Biochemist: The target is a DUF4145 domain-containing protein from Agrobacterium, with this sequence: MGYGRYQGRDADQIFPAPKTAHEDIPEVARNFLQQAFNVLNAPDAAAMVAGSAVDAMLKNKGYMKDSLYTRIDQALKDGVLTQGMADWAHSVRLGSNRPRHADAEKPHVSHEEAKISVEFAEALGHFLFVLTARVERGIADAQGAK

The starting minibinder is: DDFVDKLFDIFRERFRPYFSEETLQEIKKDLREAFDGFERIGEKAGKLSEEEVEEAMYKKFMSLMEAAKKLAKKRKERKERKQ

The predicted pose of the binder on its target:
Amino acid sequence: MGYGRYQGRDADQIFPAPKTAHEDIPEVARNFLQQAFNVLNAPDAAAMVAGSAVDAMLKNKGYMKDSLYTRIDQALKDGVLTQGMADWAHSVRLGSNRPRHADAEKPHVSHEEAKISVEFAEALGHFLFVLTARVERGIADAQGAK
Amino acid sequence: DDFVDKLFDIFRERFRPYFSEETLQEIKKDLREAFDGFERIGEKAGKLSEEEVEEAMYKKFMSLMEAAKKLAKKRKERKERKQ
Repeated sequence: MGYGRYQGRDADQIFPAPKTAHEDIPEVARNFLQQAFNVLNAPDAAAMVAGSAVDAMLKNKGYMKDSLYTRIDQALKDGVLTQGMADWAHSVRLGSNRPRHADAEKPHVSHEEAKISVEFAEALGHFLFVLTARVERGIADAQGAK
Repeated sequence: DDFVDKLFDIFRERFRPYFSEETLQEIKKDLREAFDGFERIGEKAGKLSEEEVEEAMYKKFMSLMEAAKKLAKKRKERKERKQ
């Protein structure tokens, strides 16, 4: 039973580092997503921060009005989100609020619920930002090389 | 083959003059990661059907094509003003 870490690089093989949020996700949303990855062992915190990541993503897309509920609804109306994505975003929103609601039937978020919320936030970040950024860089590089 | 491969082939055919093969493969990887992310959510929680994920990815693909056209147009207009 070792108290310290494993020597050198062997520790990375046994205890893989938490996921890294993609650099093309805008800074505020990226920082929340990274925090969510880092705190999955605390499901209530992870779910709250995943909700913050989704909210920051929608704010970056220009949905600044009112609340996360309104931002999801408007993004759906504009076709930025499909109905299924909006339904899931609302599930993440509701899960992020449960630890703070006094009248909630189940105030704590399970590990699996938190993991799914964080996975949705990551997938949404890739969908909204990473694909677009990759294409924009590729076009800029091609035009610059001409 | 699968949906991501088919969608990527359409993208490559339309945009190969703009991108190196390395850039195209990175786009494919990013597309795969986004699709797989939503597919896992649908498998675990059932709110995103595979059809909904495919529709979303297709809509995103069309949006990317439009962004590419707009970026090319803006660079052309900027170049004309310098003359």

Structural biologist: All the structures and binding effects we discuss are computed predictions, not measurements.

Biochemist: What happens with F11L and I41M?

Structural biologist: In binder helix 1, Phe11 rests against target Val135, while Ile41 in helix 2 meets target Trp88, Glu119 and Phe120. The mutant is a comparable predicted binder, so the starting design stays. Leu11 makes no lasting contact, whereas Met41 keeps isoleucine's partners and adds target Ile116. Flexible methionine seems to fit, though a gain and a loss could be cancelling.

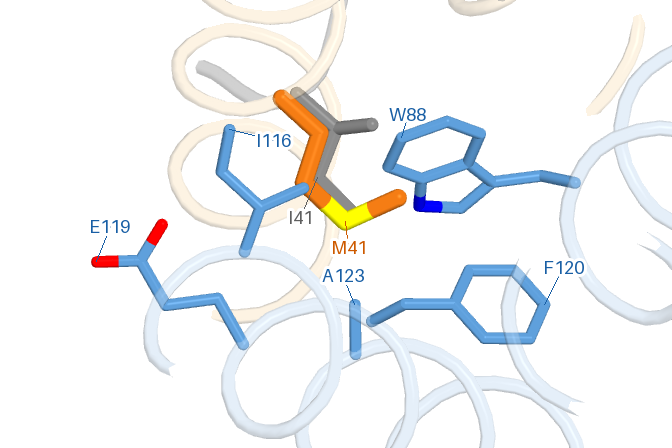
I41M, with the old side chain gray, the new one orange, and target residues including Trp88, Ile116 and Phe120 blue. The close-ups each come from a single predicted structure, whose polar contacts are dashed; only those that persist from model to model count as bonds in the text.

Biochemist: And F19I with K44S?

Structural biologist: The binder's loop residue Phe19 covers target Val135, Gly138 and Ile139. Its Lys44, in helix 2, touches target Ile116 and pairs with Glu119, near the like-charged Lys115. Predicted binding is about the same, and neither mutation is kept. Ile19 loses Val135, and Ser44 retains only Ile116. Binder Arg40 takes over the Glu119 salt bridge, perhaps compensating.

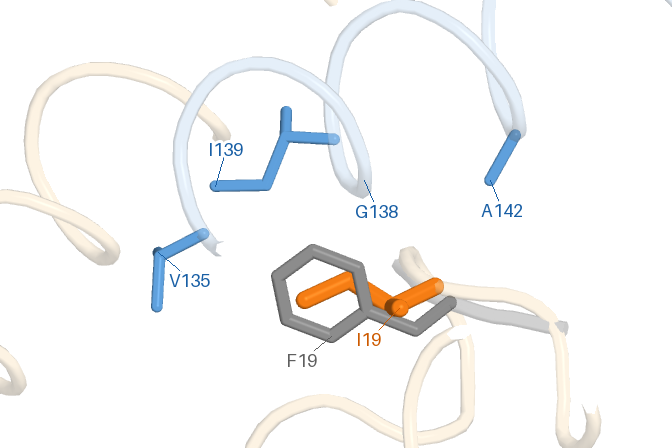
F19I beside target Val135, Gly138, Ile139 and Ala142.

Biochemist: What does E26R do?

Structural biologist: Glu26 in binder helix 2 forms a salt bridge with target Arg134. Reversing the charge gives a similar predicted binder, which is not adopted. Arg26 still lies against Arg134 despite their like charges, so that bridge appears dispensable.

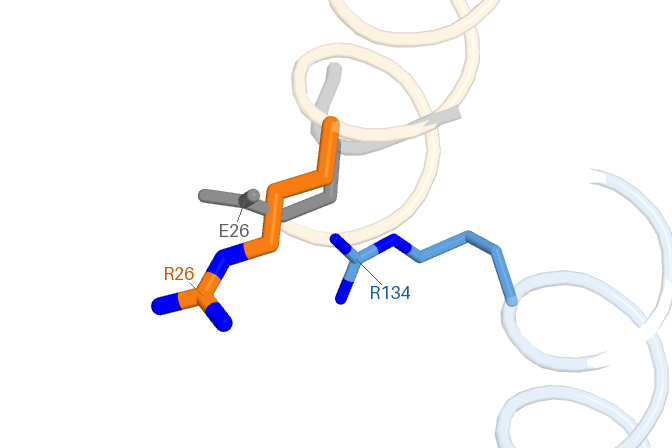
E26R beside target Arg134.

Biochemist: How about I41W?

Structural biologist: This replaces the binder isoleucine lying against target Trp88, Glu119 and Phe120. The result is a poorer predicted binder than the starting design, with no reliable placement on the target. Tryptophan's rigid rings may be too bulky for the site.

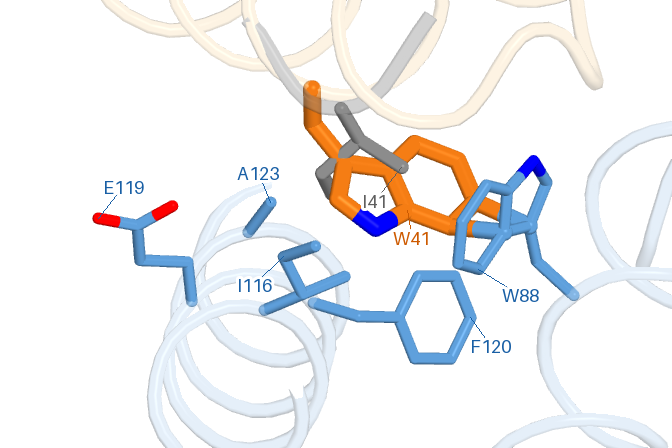
I41W among target Trp88, Ile116, Glu119 and Phe120.

Biochemist: What about E52R with M57R?

Structural biologist: Both are in binder helix 3, where Glu52 grazes target Gly84 and Met57 leans on target Phe127. This mutant is a poorer predicted binder, and its position is uncertain. Putting a charge into methionine's hydrophobic contact could be costly, but either mutation may be responsible.

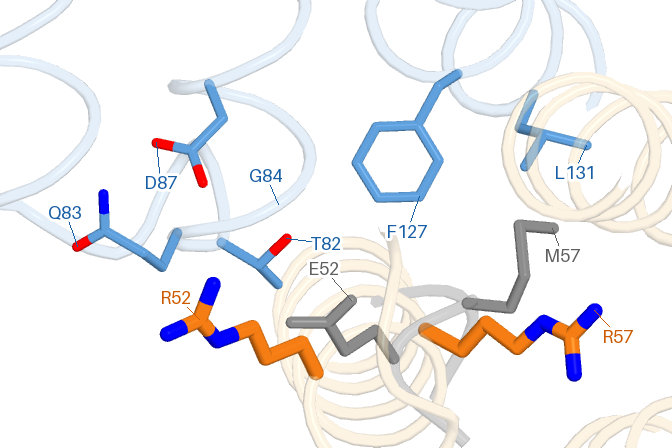
E52R and M57R with target residues including Thr82, Gly84 and Phe127.

Biochemist: And A45G?

Structural biologist: Ala45, in the binder loop after helix 2, contacts target Trp88. Glycine makes a better predicted binder, and this becomes the best design so far. Gly45 only brushes Trp88, but binder Lys47 now reaches target Asp87, and binder Glu52 hydrogen-bonds to target Thr82. Glycine's backbone freedom may let the loop and its neighbors settle more favorably.

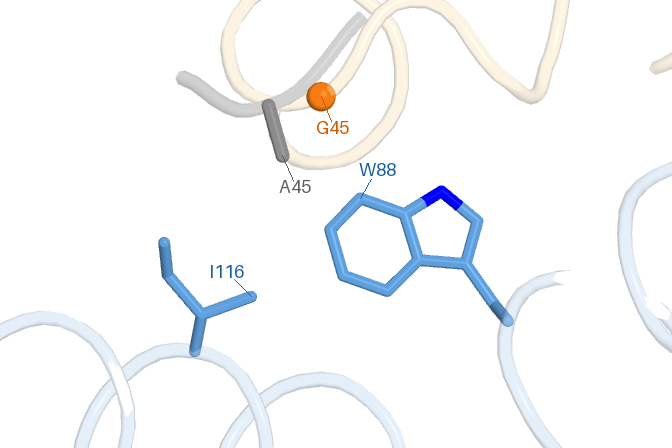
A45G near target Trp88 and Ile116.

Biochemist: What if F19W and E52I are added to that?

Structural biologist: Here binder Phe19 touches target Gly138 and Ile139, while binder Glu52 hydrogen-bonds to target Thr82 and the backbone of Gln83 and Gly84. The pair yields a far poorer predicted binder that cannot be placed reliably. Isoleucine's side chain cannot make those hydrogen bonds, and tryptophan may crowd its site, but their effects cannot be separated.

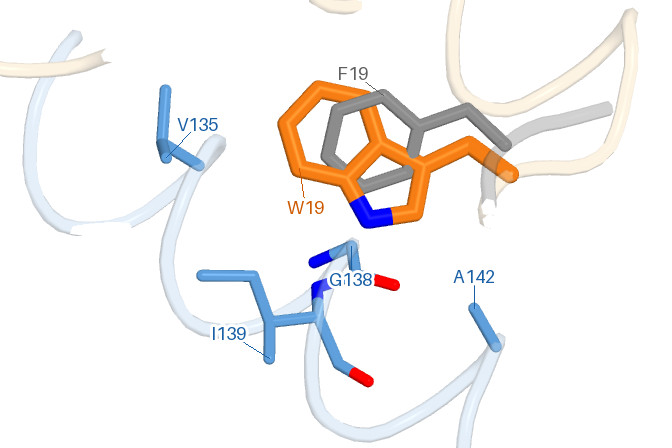
F19W beside target Val135, Gly138, Ile139 and Ala142.

Biochemist: How does E55L fare?

Structural biologist: Glu55 in binder helix 3 has no regular partner on the target. The mutant is a poorer predicted binder than the best design so far. Leu55 finds no partner either, yet binder Lys44, Leu48 and Ala56 lose interactions with target Glu119, Met85 and Phe127, respectively. Local contacts do not explain this apparently indirect effect.

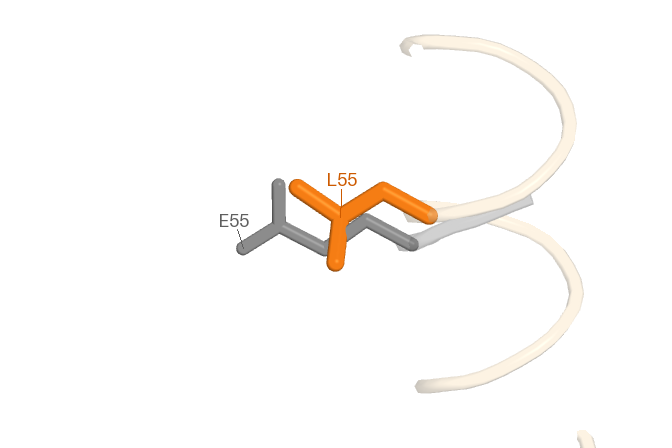
E55L, with no target residue near enough to draw.

Biochemist: And R40G together with K60R?

Structural biologist: Arg40 in binder helix 2 makes no lasting contact. Lys60 in helix 3 lies against target Phe127 and hydrogen-bonds to target Thr132 and the backbone of Phe127 and Leu128. This is a far poorer predicted binder, without a dependable bound structure. Arginine's broad tip may not fit lysine's bonding site, or glycine may destabilize helix 2.

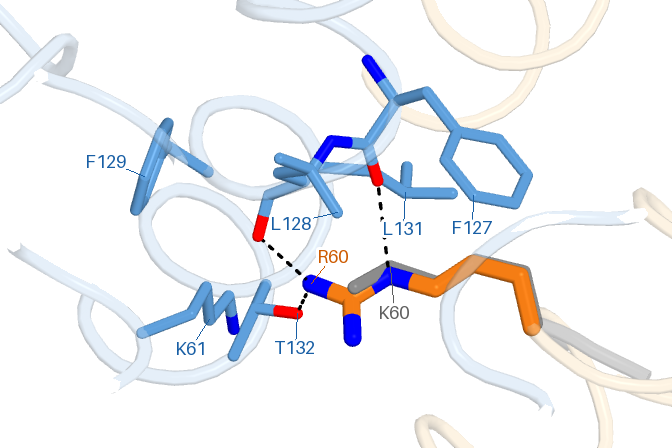
K60R with target residues including Lys61, Phe127, Leu128 and Thr132.

Biochemist: What comes of L48A and L71I?

Structural biologist: The binder's loop residue Leu48 nestles against target Gly84, Met85 and Trp88, and its Leu71, in helix 3, against target Glu136 and Ile139. Changing both makes a much poorer predicted binder whose contacts are uncertain. Alanine probably leaves a hydrophobic gap, and beta-branched isoleucine may suit the helix less well.

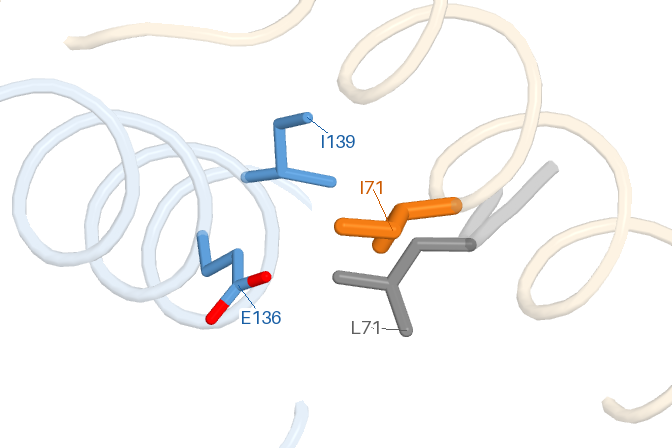
L71I beside target Glu136 and Ile139.

Biochemist: What about D30Y with K47E?

Structural biologist: Asp30 in binder helix 2 forms a salt bridge with target Arg134. Lys47, in the binder loop, touches target Asp87 and Trp88 and hydrogen-bonds to Ser91. The mutant is a poorer predicted binder. Tyr30 trades the bridge for a hydrogen bond to target His22 and packing against His22, Val130 and Arg134. Glu47 only skims the surface, possibly repelled by Asp87. The new contacts apparently do not repay the losses.

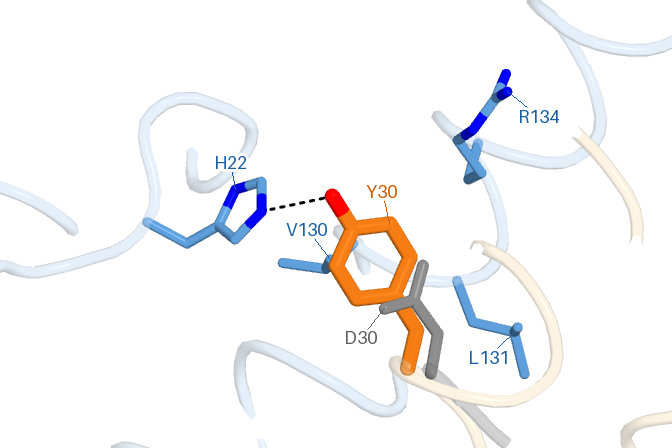
D30Y among target His22, Val130, Leu131 and Arg134.

Biochemist: And R40H with K59R?

Structural biologist: Neither binder Arg40 nor Lys59, in helix 3, consistently touches the target. Together the mutations give a better predicted binder, and both join A45G in the best design so far. His40 hydrogen-bonds to target Glu119 and Arg59 grazes target Gly79, although some polar contacts disappear, including binder Lys44's bridge to Glu119. The histidine bond is a plausible reason, but its contribution is not isolated.

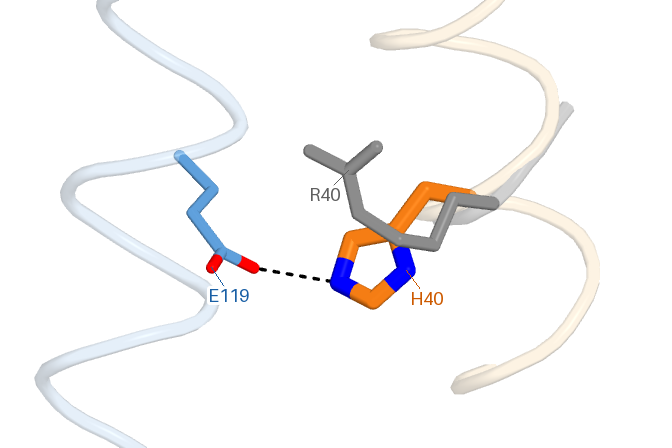
R40H beside target Glu119.

Biochemist: What does M57A do to that design?

Structural biologist: Binder Met57 still rests on target Phe127. With alanine, the design is a far poorer predicted binder and has no trustworthy placement. A long hydrophobic side chain seems necessary here, which also fits the earlier mutant carrying M57R.

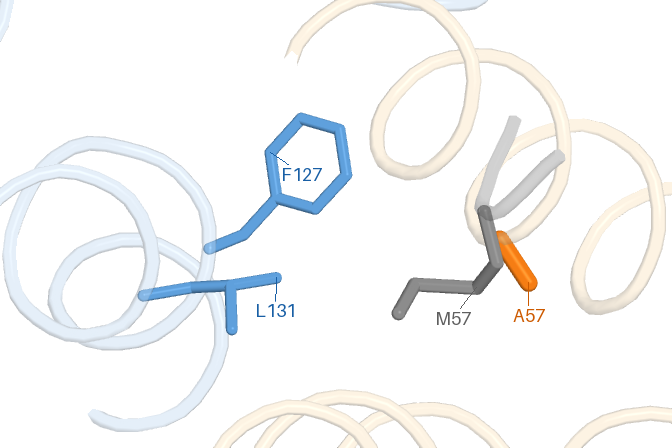
M57A near target Phe127 and Leu131.

Biochemist: How about I41L with K47E?

Structural biologist: Binder Ile41 contacts target Trp88, Glu119 and Phe120, and binder Lys47 contacts target Asp87 and Trp88. A much poorer predicted binder results, with no clear bound arrangement. Both mutants containing K47E lose ground, consistent with repulsion from Asp87, though leucine's different branching could also matter.

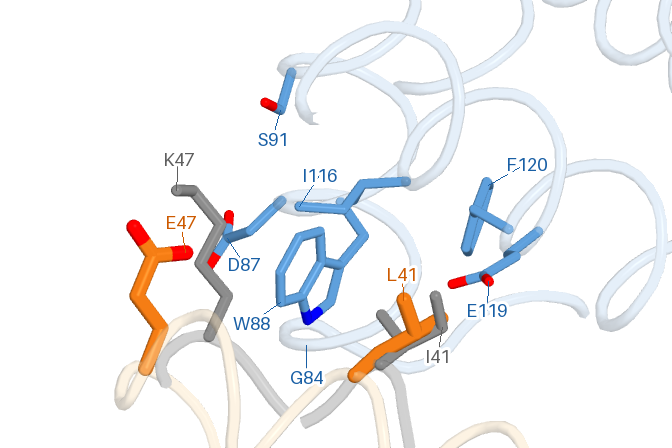
I41L and K47E with target residues including Asp87, Trp88 and Phe120.

Biochemist: And I41T with E52D?

Structural biologist: Binder Ile41 has those same partners, and binder Glu52 hydrogen-bonds to target Thr82, Gln83 and Gly84. Compared with the best design so far, this is a poorer predicted binder. Thr41 loses regular contact, and Asp52 scarcely reaches Thr82 and Gly84. Threonine may be too small and polar, and aspartate too short despite keeping the charge.

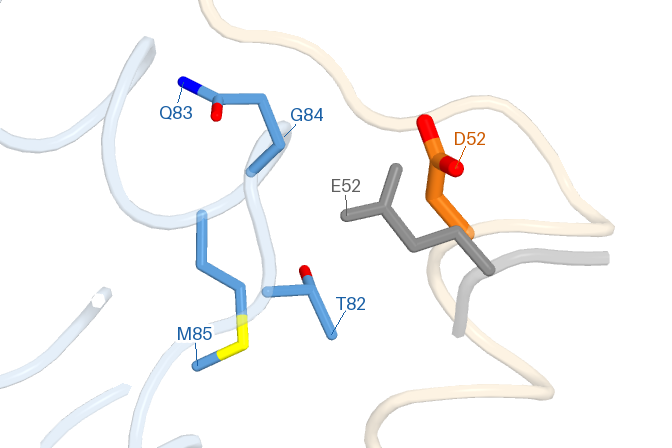
E52D beside target Thr82, Gln83, Gly84 and Met85.

Biochemist: What happens with F15M and G42A?

Structural biologist: Phe15 in binder helix 1 and Gly42 in helix 2 both lack stable target contacts. The mutant is a far better predicted binder, and both mutations are kept. The new residues make no lasting contact either, but binder Tyr18 and Ala72 now meet target Ile139, and binder Ala34 meets target Leu131. Alanine may steady helix 2 and methionine may adjust packing between helices, though neither can be credited alone.

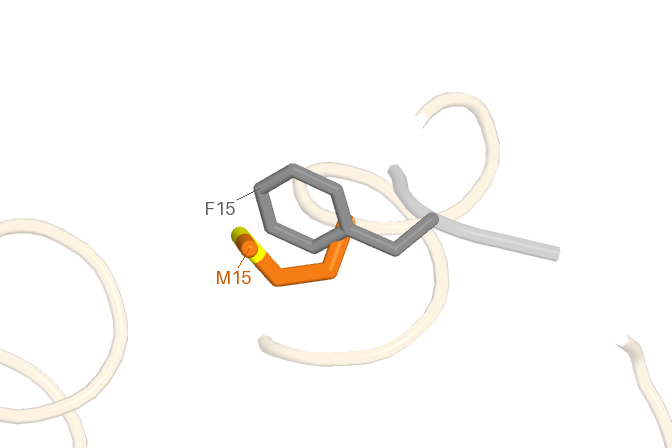
F15M, with no target residue near enough to draw.

Biochemist: Which design is best overall?

Structural biologist: The one carrying F15M, R40H, G42A, A45G and K59R. It is a far better predicted binder than the start, with a confidently modelled interface: DDFVDKLFDIFRERMRPYFSEETLQEIKKDLREAFDGFEHIAEKGGKLSEEEVEEAMYRKFMSLMEAAKKLAKKRKERKERKQ

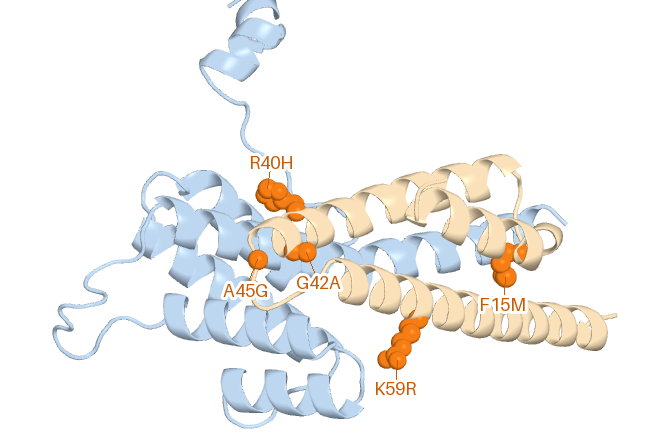
The final complex, with the target pale blue, the binder pale orange and the mutated side chains as orange spheres.

Biochemist: So what does this target want from a binder?

Structural biologist: The predictions favor well-fitted hydrophobic side chains along the target's helices. Binder Phe38 and Met57 meet target Phe127, binder Ile41 and Leu48 cover target Trp88, and binder Leu64 meets target Leu131 and Val135. Binder Tyr18, Phe19 and Leu71 gather around target Ile139.

Around these, they favor polar binder residues with suitable reach: Glu52 for target Thr82 and the Gly84 backbone, Lys60 for target Thr132 and the Phe127 backbone, Asp30 for target Arg134, and probably His40 for target Glu119. Within the binder, they favor glycine at loop position 45 and the combination of Met15 and Ala42.

They disfavor tryptophan at binder position 41, alanine at 57 and leucine at 55. Less certainly, since those mutations come in pairs, they argue against shrinking Ile41 or Leu48, replacing Glu52 or Lys60, or putting a negative charge at binder position 47, beside target Asp87.